# Interface edits in an antibody Fv designed against the Rieske iron-sulfur subunit

Target, the cytochrome bc1 complex Rieske iron-sulfur subunit: MTTRATRRTVLLASGAVALAVGCGSEDGGAGTPSDTAEGGGTPGQELLPVADVPVGGGRVLQAEEIVVTQPEEGEFKAFSAVCTHQRCLVSEVADGTINCPCHGSRFRVADGSVERGPATRPLPEERITVDGNTVRRA

Starting Fv: VH: QVQLQQPGAELVKPGASVKLSCKASGYTYTDSDSHWVKQRPGRGLEWIGRIDFETGDTAYNEKFKSKATLQVDKPSSTAYMQLSSLTSEDSAVYYCAREASPEYYGMGYWGQGTTLTVSS VL: QAVVTQESALTTSPGETVTLTCRSSTGAVTRVNYANWVQEKPDHLFTGLIGGASNRIPGVPARFSGSLIGDKAALTITGGQTEDEAIYFCALMYNQVWVFGGGTKLTVL

The predicted pose of the binder on its target:
Amino acid sequence: MTTRATRRTVLLASGAVALAVGCGSEDGGAGTPSDTAEGGGTPGQELLPVADVPVGGGRVLQAEEIVVTQPEEGEFKAFSAVCTHQRCLVSEVADGTINCPCHGSRFRVADGSVERGPATRPLPEERITVDGNTVRRA
Amino acid sequence: QVQLQQPGAELVKPGASVKLSCKASGYTYTDSDSHWVKQRPGRGLEWIGRIDFETGDTAYNEKFKSKATLQVDKPSSTAYMQLSSLTSEDSAVYYCAREASPEYYGMGYWGQGTTLTVSS
Amino acid sequence: QAVVTQESALTTSPGETVTLTCRSSTGAVTRVNYANWVQEKPDHLFTGLIGGASNRIPGVPARFSGSLIGDKAALTITGGQTEDEAIYFCALMYNQVWVFGGGTKLTVL
């Protein structure tokens, strides 16, 4: 039974997945000395046209790991697309929720709150601006 | 090293049920999925389902929903699959697989398989 | 139900680079299909290689890499070795349900 030591690395990766230690972790999305600890990515980055975000729905940007929603016409919000359960990428926005395909967690388009577990924490909010007809990171 | 231990073979009669086991060692119990996979001779692999070791939540391939029941026993680090109403179509090798880590989501570690023979 | 398609067989030589592909009947394979690559060697010896399309399982040799190329998942073996002769399965996840491809028999001559 000498294999417990090798399991620590996997569990520490899982413990590092509890990166809900907030924006204090260093690398990855949190590891850059970002000018805002709440948001990752490059300020000003163009995400998508406003017209591509359904009213009452949203759009997942897989490469950017962000989901942009429009809960009400003309109101845009954004959240991390990384599910807070086990870091799977959310795959769709449907019927007012942002859906994680791995274990079935759902998050509300309006504020990223958990509608359905197993996730227990909301999706972190991402700052955005709307510049004419374009959604950008703030 | 993670090891998934399965019995090598099971011989059962048609109409019976069987409960296949998969005991993990070297694997600290966490929020991980245990998967089950069927392989018939000369054929590919069929995913049967998975069970979350921490919560007991399951997902099944629709084809197997009425055939397979997944369970876990956390204290012994053992996953179980019960197969019911056995027929010759259930004769196969059954593998368990475990998620290696959240970053690698899927079937990272595999057991050696249990050969199930359903015979009169 | 989705169908996952792989080459049935490929041949390579030691030191060469070979790429195996994995295609979905439902459309392009993306990050949310979490492509897995699994190696089967004789005597039912299964080893996970890649999860999440590109993440190498710890302990897997660096010559194995996973990627998304065009509409497919791909497993690339860079500088293949004779012990890489095996059957390689991909699996794609569709909303909590996994589907395996038919497997690619890789021969190393």
């Amino acid at each position: 039974m000498t294999t417990r030591a090798t399991r620590r690395t996997v569990l520490l990766a899982s413990g590092a997945v509890a990166l809900a230690v907030g924006c204090g972790s260093e690398d990855g999305g949190a590891g850059t000395p970002s000018d805002t600890a709440e948001g990752g990515g490059t300020p000003g980055q163009e995400l998508l046209p406003v017209a591509d975000v359904p009213v009452g729905g949203g759009r997942v940007l897989q490469a950017e790991e962000i989901v942009v929603t429009q809960p009400e016409e003309g109101e845009f919000k954004a959240f991390s697309a990384v599910c807070t359960h086990q870091r799977c990428l959310v795959s769709e926005v449907a019927d007012g929720t942002i859906n994680c395909p791995c274990h079935g967690s759902r998050f509300r388009v309006a504020d990223g709150s958990v509608e359905r577990g197993p996730a227990t924490r909301p999706l972190p909010e991402e700052r955005i601006t709307v510049d004419g007809n374009t959604v950008r990171r703030a | 090293q993670v090891q998934l231990q399965q019995p090598g073979a099971e011989l059962v009669k048609p109409g019976a049920s069987v409960k296949l086991s998969c005991k993990a060692s070297g694997y600290t119990y966490t929020d991980s999925d245990s998967h089950w996979v069927k392989q018939r001779p000369g054929r590919g692999l069929e995913w049967i389902g998975r069970i979350d070791f921490e919560t007991g939540d399951t997902a099944y391939n629709e084809k197997f929903k009425s055939k397979a029941t997944l369970q876990v026993d956390k204290p012994s680090s053992t996953a179980y699959m019960q197969l019911s109403s056995l027929t010759s179509e259930d004769s196969a090798v059954y593998y368990c697989a475990r998620e290696a880590s959240p970053e690698y989501y899927g079937m990272g570690y595999w057991g050696q398989g249990t050969t199930l023979t359903v015979s009169s | 139900q989705a169908v996952v398609t792989q080459e049935s067989a490929l041949t390579t030589s030691p030191g060469e680079t070979v790429t195996l592909t994995c295609r979905s009947s439902t459309g392009a394979v993306t990050r949310v299909n979490y492509a897995n690559w699994v190696q089967e060697k004789p005597d039912h010896l299964f080893t996970g290689l890649i999860g999440g399309a590109s993440n190498r399982i710890p302990g897997v040799p660096a010559r194995f890499s996973g990627s998304l190329i065009g509409d497919k998942a791909a497993l690339t073996i860079t500088g293949g070795q004779t012990e890489d002769e095996a059957i390689y399965f991909c699996a794609l996840m569709y909303n909590q349900v996994w589907v395996f491809g038919g497997g690619t028999k890789l021969t190393v001559l």

The site comprised target segments His85 to Ser91 and Cys100 to Gly104, largely loop, together with Gln62, Ala63 and Glu65. Binder residues are marked VH or VL, and unmarked residues belong to the target. Numbering is sequential along each chain, not by an antibody scheme.

Each candidate was compared with the parent, the best design at that point. All structures and effects were predicted by a model, and real binding may differ.

## 1. VH Tyr27His + VL Arg31Gly

This pair was predicted to diminish binding sharply, and the Fv could not be placed reliably. VL Arg31 had hydrogen-bonded to Gln62, formed a salt bridge with Glu65 and rested against Leu89. Since VH Tyr27 had no stable contact, removing the arginine side chain was the likelier cause.

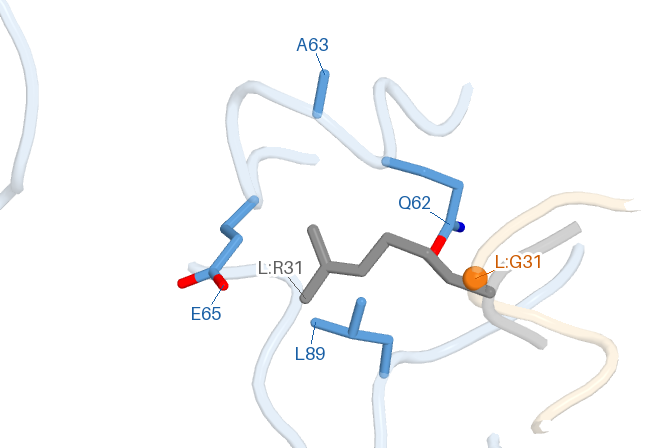
VL Arg31Gly near target Gln62, Glu65 and Leu89, with the old side chain gray, the new residue orange and the target blue. The close-ups each come from a single predicted structure, whose polar contacts are dashed; the text goes by what most predictions agree on, which may be fewer bonds.

## 2. VH Tyr27Met + VH Tyr29Phe

The candidate was more likely to bind, by the model, and became the parent. The pose shifted, and VH Phe29 lay against Gln86, which the tyrosine had not engaged, while the VH Asp31 backbone lost its hydrogen bond there. VH Met27 made no lasting contact. The new packing may explain the gain, although neither edit was tested alone.

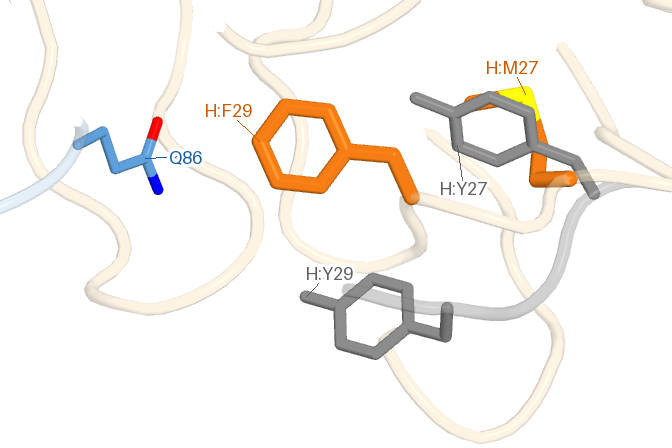
VH Tyr27Met + VH Tyr29Phe with target Gln86, the old binder superposed on the new pose.

## 3. VL Tyr34Glu + VL Met93Tyr

These edits were predicted to be strongly deleterious and yielded no dependable complex. VL Tyr34 had covered Cys88 and Cys102 and hydrogen-bonded to the Leu89 backbone, while VL Met93 met Pro101 and Cys102. This largely nonpolar patch may have accommodated a carboxylate or a rigid new ring poorly.

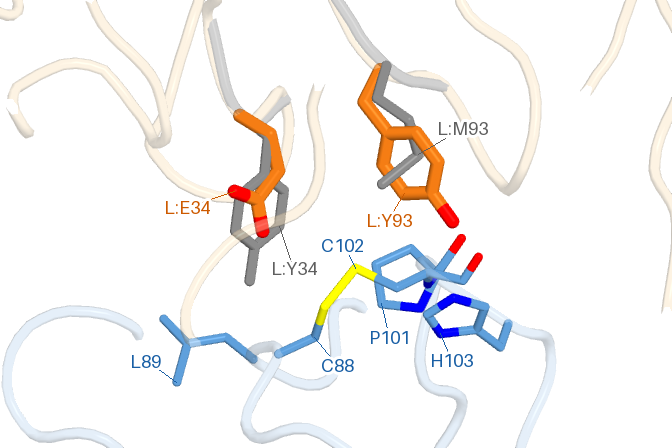
VL Tyr34Glu + VL Met93Tyr overlaid on the parent's pose, near target Cys88, Leu89, Pro101 and Cys102.

## 4. VH Arg50Thr

The threonine variant was predicted to bind more weakly. In the parent, VH Arg50 donated a hydrogen bond to the Cys102 backbone. Threonine made no persistent contact, presumably because it was too short to reach.

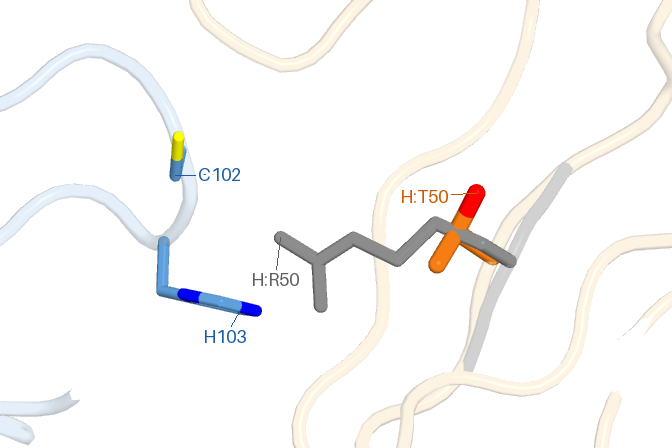
VH Arg50Thr beside target Cys102 and His103.

## 5. VH Asp33Gln + VL Arg31Phe

By the model, this candidate was far less likely to bind, and its placement was uncertain. VH Asp33 had touched and hydrogen-bonded to His103, and VL Arg31 had paired with Glu65. Glutamine lacks the acid's charge and phenylalanine cannot form a salt bridge, so either edit could have been responsible.

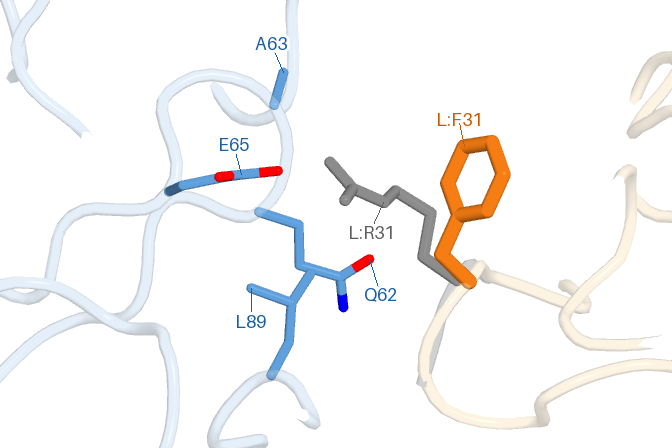
VL Arg31Phe overlaid on the parent's pose, near target Gln62, Glu65 and Leu89.

## 6. VH Phe29Tyr + VL Asn95Lys

The combination was predicted to diminish binding. VH Tyr29 hydrogen-bonded to Gln86 in place of packing, and VL Lys95, like the asparagine, only grazed the target. VH Arg50 gained contact with His103 and VH Asp52 with His85, but VL Thr30 and the VL Arg31 backbone lost hydrogen bonds to Gln62, and that arginine's packing against Glu65 disappeared. The VL losses may have outweighed the VH gains.

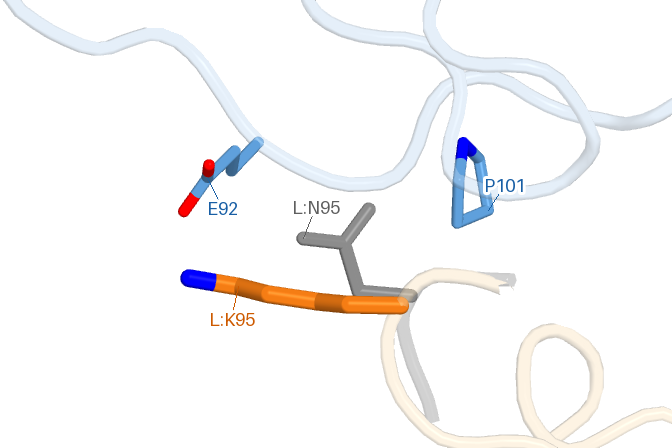
VL Asn95Lys near target Glu92 and Pro101, the old binder superposed on the new pose.

## 7. VH Tyr105Phe + VL Arg31Leu

Much weaker binding was predicted for this pair. VH Phe105 still covered Cys88 and Cys102 and reached His103, but lacked the hydrogen bond to the Cys102 backbone. VL Leu31 lay against Gln62 and Leu89 without the arginine's hydrogen bonds or salt bridge. Nonpolar packing apparently could not replace these polar interactions.

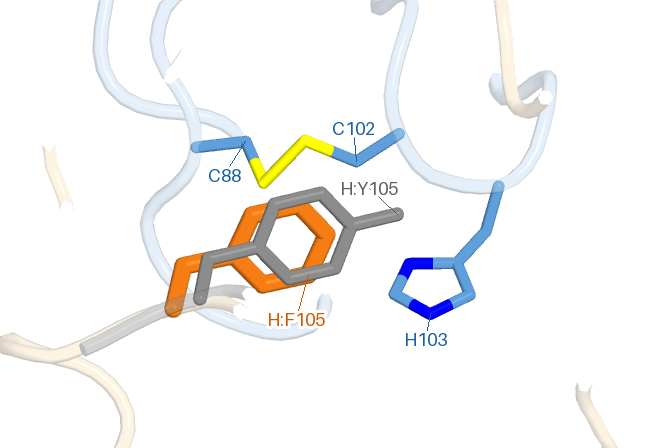
VH Tyr105Phe with target Cys88, Cys102 and His103.

## 8. VH Thr55Trp + VL Arg31Tyr

The predicted effect was severely deleterious, leaving no trustworthy pose. VH Thr55 had not engaged the target, so suspicion fell on the loss of VL Arg31, whose charge opposite Glu65 tyrosine could not supply. Crowding by tryptophan could not be excluded.

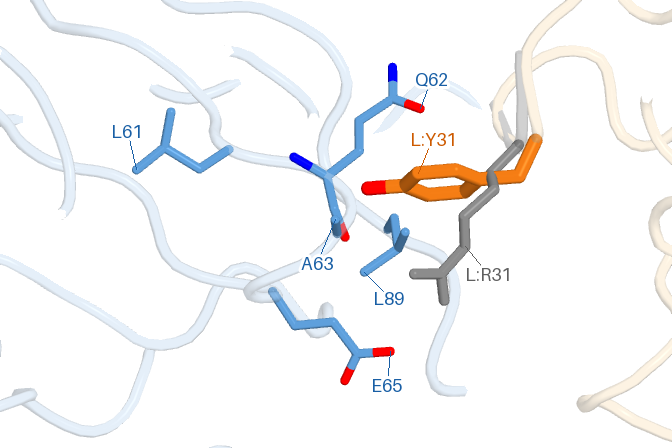
VL Arg31Tyr overlaid on the parent's pose, near target Gln62, Glu65 and Leu89.

## 9. VH Tyr105Thr + VL Gln96Arg

The model rated this candidate much less likely to bind and did not settle on an arrangement. VH Tyr105 had spanned Cys88 and Cys102, probably too broad a surface for threonine. VL Gln96 had made a main-chain hydrogen bond with Pro101 and rested against His103, where a longer, charged side chain may have fitted badly.

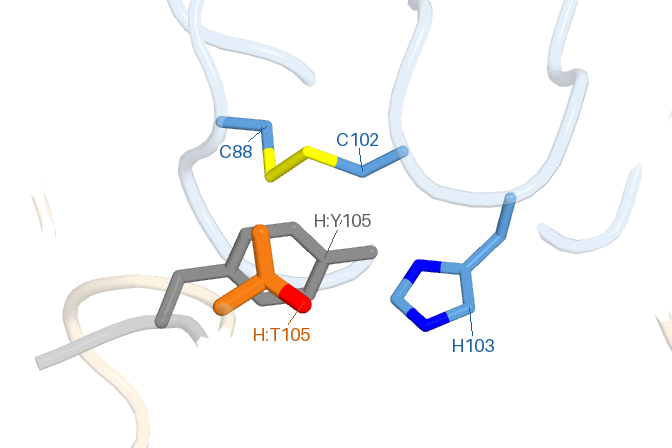
VH Tyr105Thr overlaid on the parent's pose, near target Cys88, Cys102 and His103.

## 10. VH Glu99Thr + VH Tyr104Lys

These edits were predicted to boost binding greatly, and both were carried forward. Direct contacts did not explain this: VH Glu99 had merely brushed Gln86, and neither VH Tyr104 nor the new residues held a stable contact. Elsewhere, VH Pro102 came against Arg87 and VH Asp52 against His103, while VH Tyr105 lost its hydrogen bond to Cys102. An indirect effect on the shape or charge of CDR-H3 was plausible.

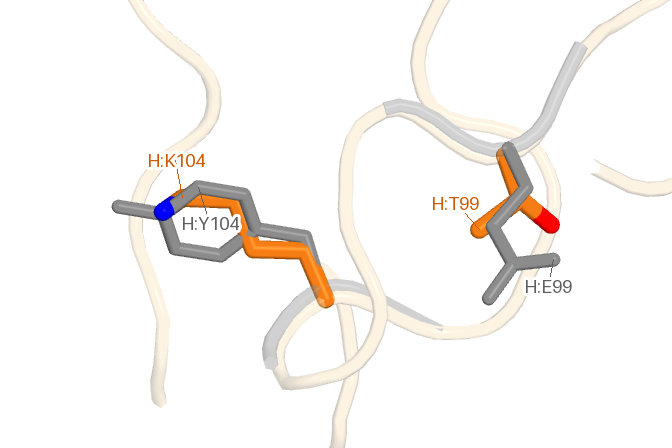
VH Glu99Thr + VH Tyr104Lys, the old binder superposed on the new pose, with no target residue near enough to draw.

## 11. VL Tyr34Phe + VL Met93Trp

This candidate was predicted to bind far more weakly, and its orientation was unresolved. Phenylalanine lacked the hydroxyl with which VL Tyr34 had bonded to the Leu89 backbone. Tryptophan added bulk where the flexible VL Met93 had fitted against Pro101 and Cys102. Either change might have disrupted the interface.

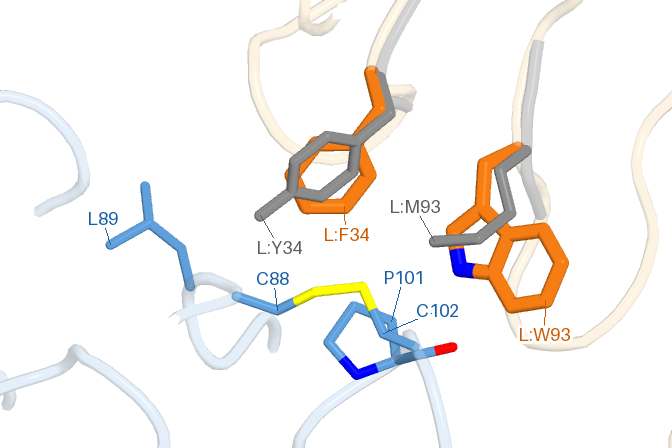
VL Tyr34Phe + VL Met93Trp overlaid on the parent's pose, near target Cys88, Leu89, Pro101 and Cys102.

## 12. VH Asp52Leu

The edit was predicted to be beneficial and was retained in the new parent. Leucine lay against His103, as aspartate had, and VH Tyr105 gained a hydrogen bond to that histidine. A nonpolar side chain probably suited this contact because it avoided partly burying a charge.

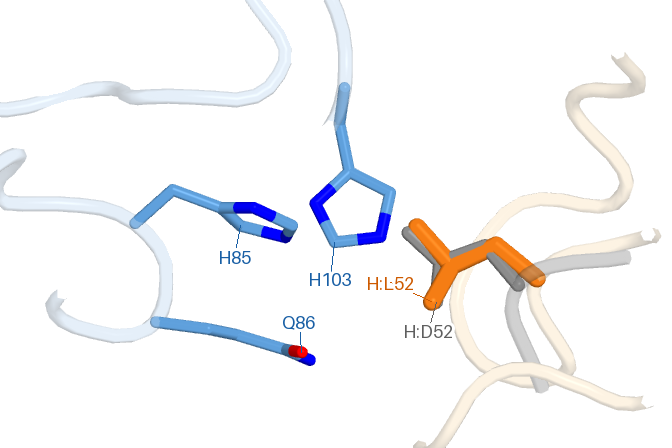
VH Asp52Leu with target His85, Gln86 and His103.

## 13. VH Pro102Ile + VL Gln96Gly

Together these were predicted to diminish binding markedly. VH Ile102 gave up the proline's contact with Arg87, and VL Gly96 kept neither the Pro101 hydrogen bond nor the packing against Cys102 and His103. VH Tyr105 and VL Arg31 also lost interactions. Removing proline and introducing glycine may both have loosened their loops.

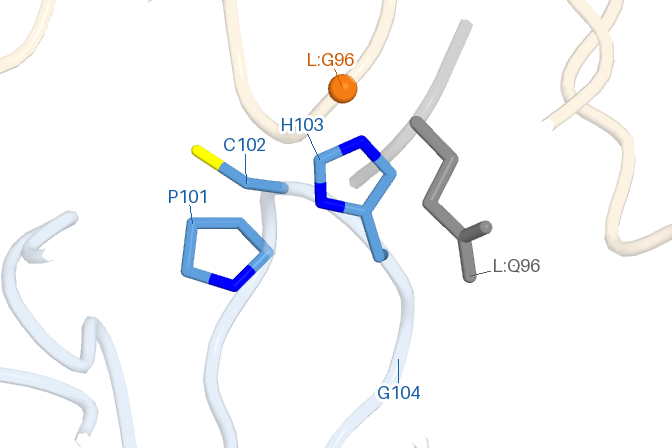
VL Gln96Gly beside target Pro101, Cys102, His103 and Gly104.

## 14. VL Met93Trp + VL Gln96His

Binding became far less likely, by the model. In a shifted pose, VL Trp93 only skimmed Pro101 and Cys102, and VL His96 retained none of the glutamine's contacts. New VH contacts arose at His85 and Gln86, but VH Glu54, VH Tyr105 and VL Thr30 lost hydrogen bonds. The rings may have kept CDR-L3 from seating closely.

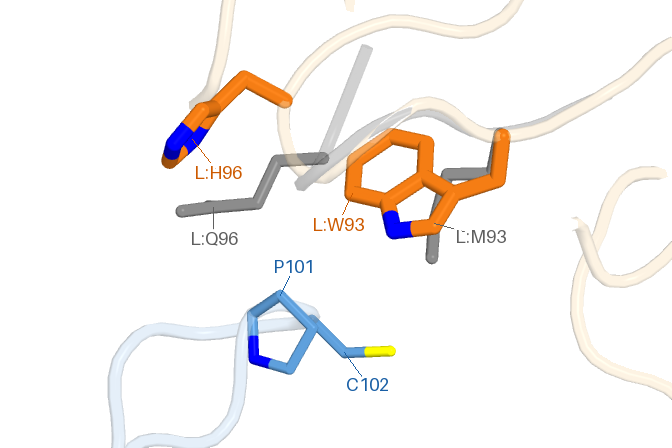
VL Met93Trp + VL Gln96His near target Pro101 and Cys102, the old binder superposed on the new pose.

## 15. VH Leu52His + VH Glu54Leu

This pair was predicted to be deleterious. VH His52 kept the His103 contact, reached His85 and hydrogen-bonded to Gln86, whereas VH Leu54 lost the glutamate's hydrogen bond to His85. That loss, or renewed polarity at VH position 52, may have outweighed the added contacts.

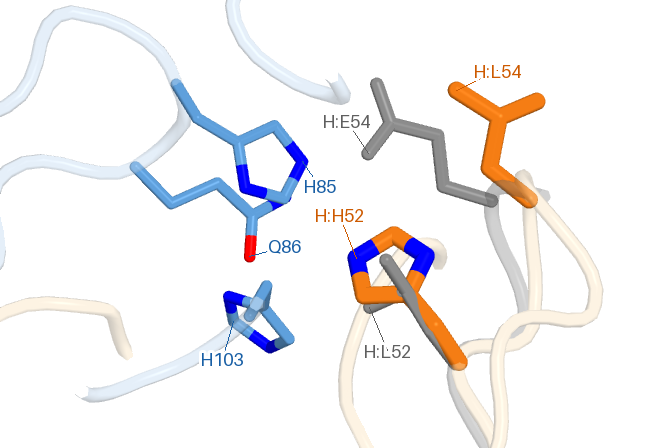
VH Leu52His + VH Glu54Leu with target His85, Gln86 and His103.

## 16. VH Phe29Tyr + VH Leu52Asp

With these reversions, the Fv was predicted to bind much more weakly. The pose moved: VH Tyr29 exchanged packing for a hydrogen bond at Gln86, VH Asp52 bonded to His85 while still touching His103, and VH Tyr105 lost its His103 hydrogen bond. The new polar bonds may not have repaid the cost of shedding water.

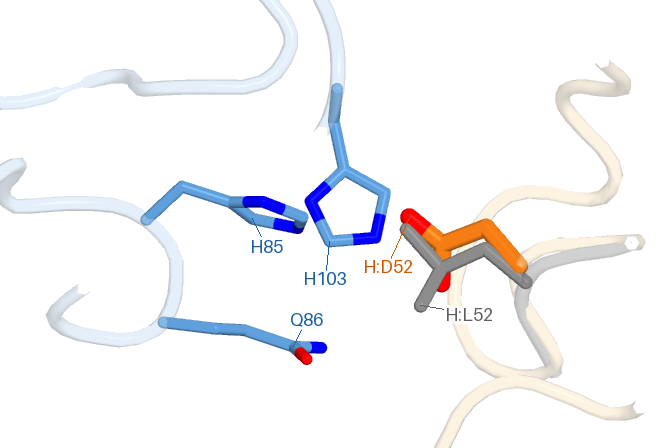
VH Leu52Asp near target His85, Gln86 and His103, the old binder superposed on the new pose.

## Final design and requirements of the site

Candidate 12 was the best overall and was predicted to bind far more tightly than the starting Fv, with a confidently modelled interface. It carried VH Tyr27Met + VH Tyr29Phe + VH Asp52Leu + VH Glu99Thr + VH Tyr104Lys, with VL unchanged.

Final Fv: VH: QVQLQQPGAELVKPGASVKLSCKASGMTFTDSDSHWVKQRPGRGLEWIGRILFETGDTAYNEKFKSKATLQVDKPSSTAYMQLSSLTSEDSAVYYCARTASPEKYGMGYWGQGTTLTVSS VL: QAVVTQESALTTSPGETVTLTCRSSTGAVTRVNYANWVQEKPDHLFTGLIGGASNRIPGVPARFSGSLIGDKAALTITGGQTEDEAIYFCALMYNQVWVFGGGTKLTVL

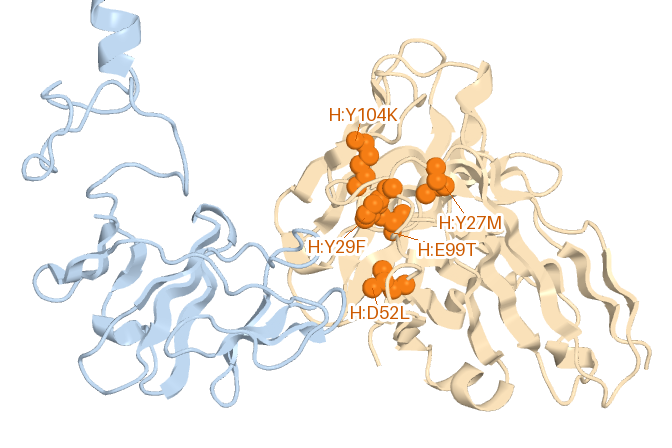
The final complex, with the target pale blue, the binder pale orange and side chains that differ from the start as orange spheres.

At the centre of the site, the predictions favored tyrosines at VL 34 and VH 105 over Cys88 and Cys102, with the flexible, uncharged VL Met93 and VL Gln96 along Pro101 to His103. Around these, they favored charged partners: VL Arg31 for Gln62 and Glu65, VH Arg50 for the Cys102 backbone, VH Asp33 for His103 and VH Glu54 for His85. Of these, only VH Arg50 was tested alone. The final model also paired VH Glu103 with Arg87, alongside VH Pro102.

Predicted gains came with nonpolar packing by VH Leu52 on His103 and, less certainly, VH Phe29 on Gln86. The largest came with VH Thr99 and VH Lys104 together, which apparently acted indirectly. The predictions disfavored candidates that replaced VL Arg31, shortened VH Arg50, put aromatic rings at VL 93, or altered VL Gln96 or either central tyrosine. Extra hydrogen bonds at His85 or Gln86 were not enough to make a candidate more likely to bind, by the model.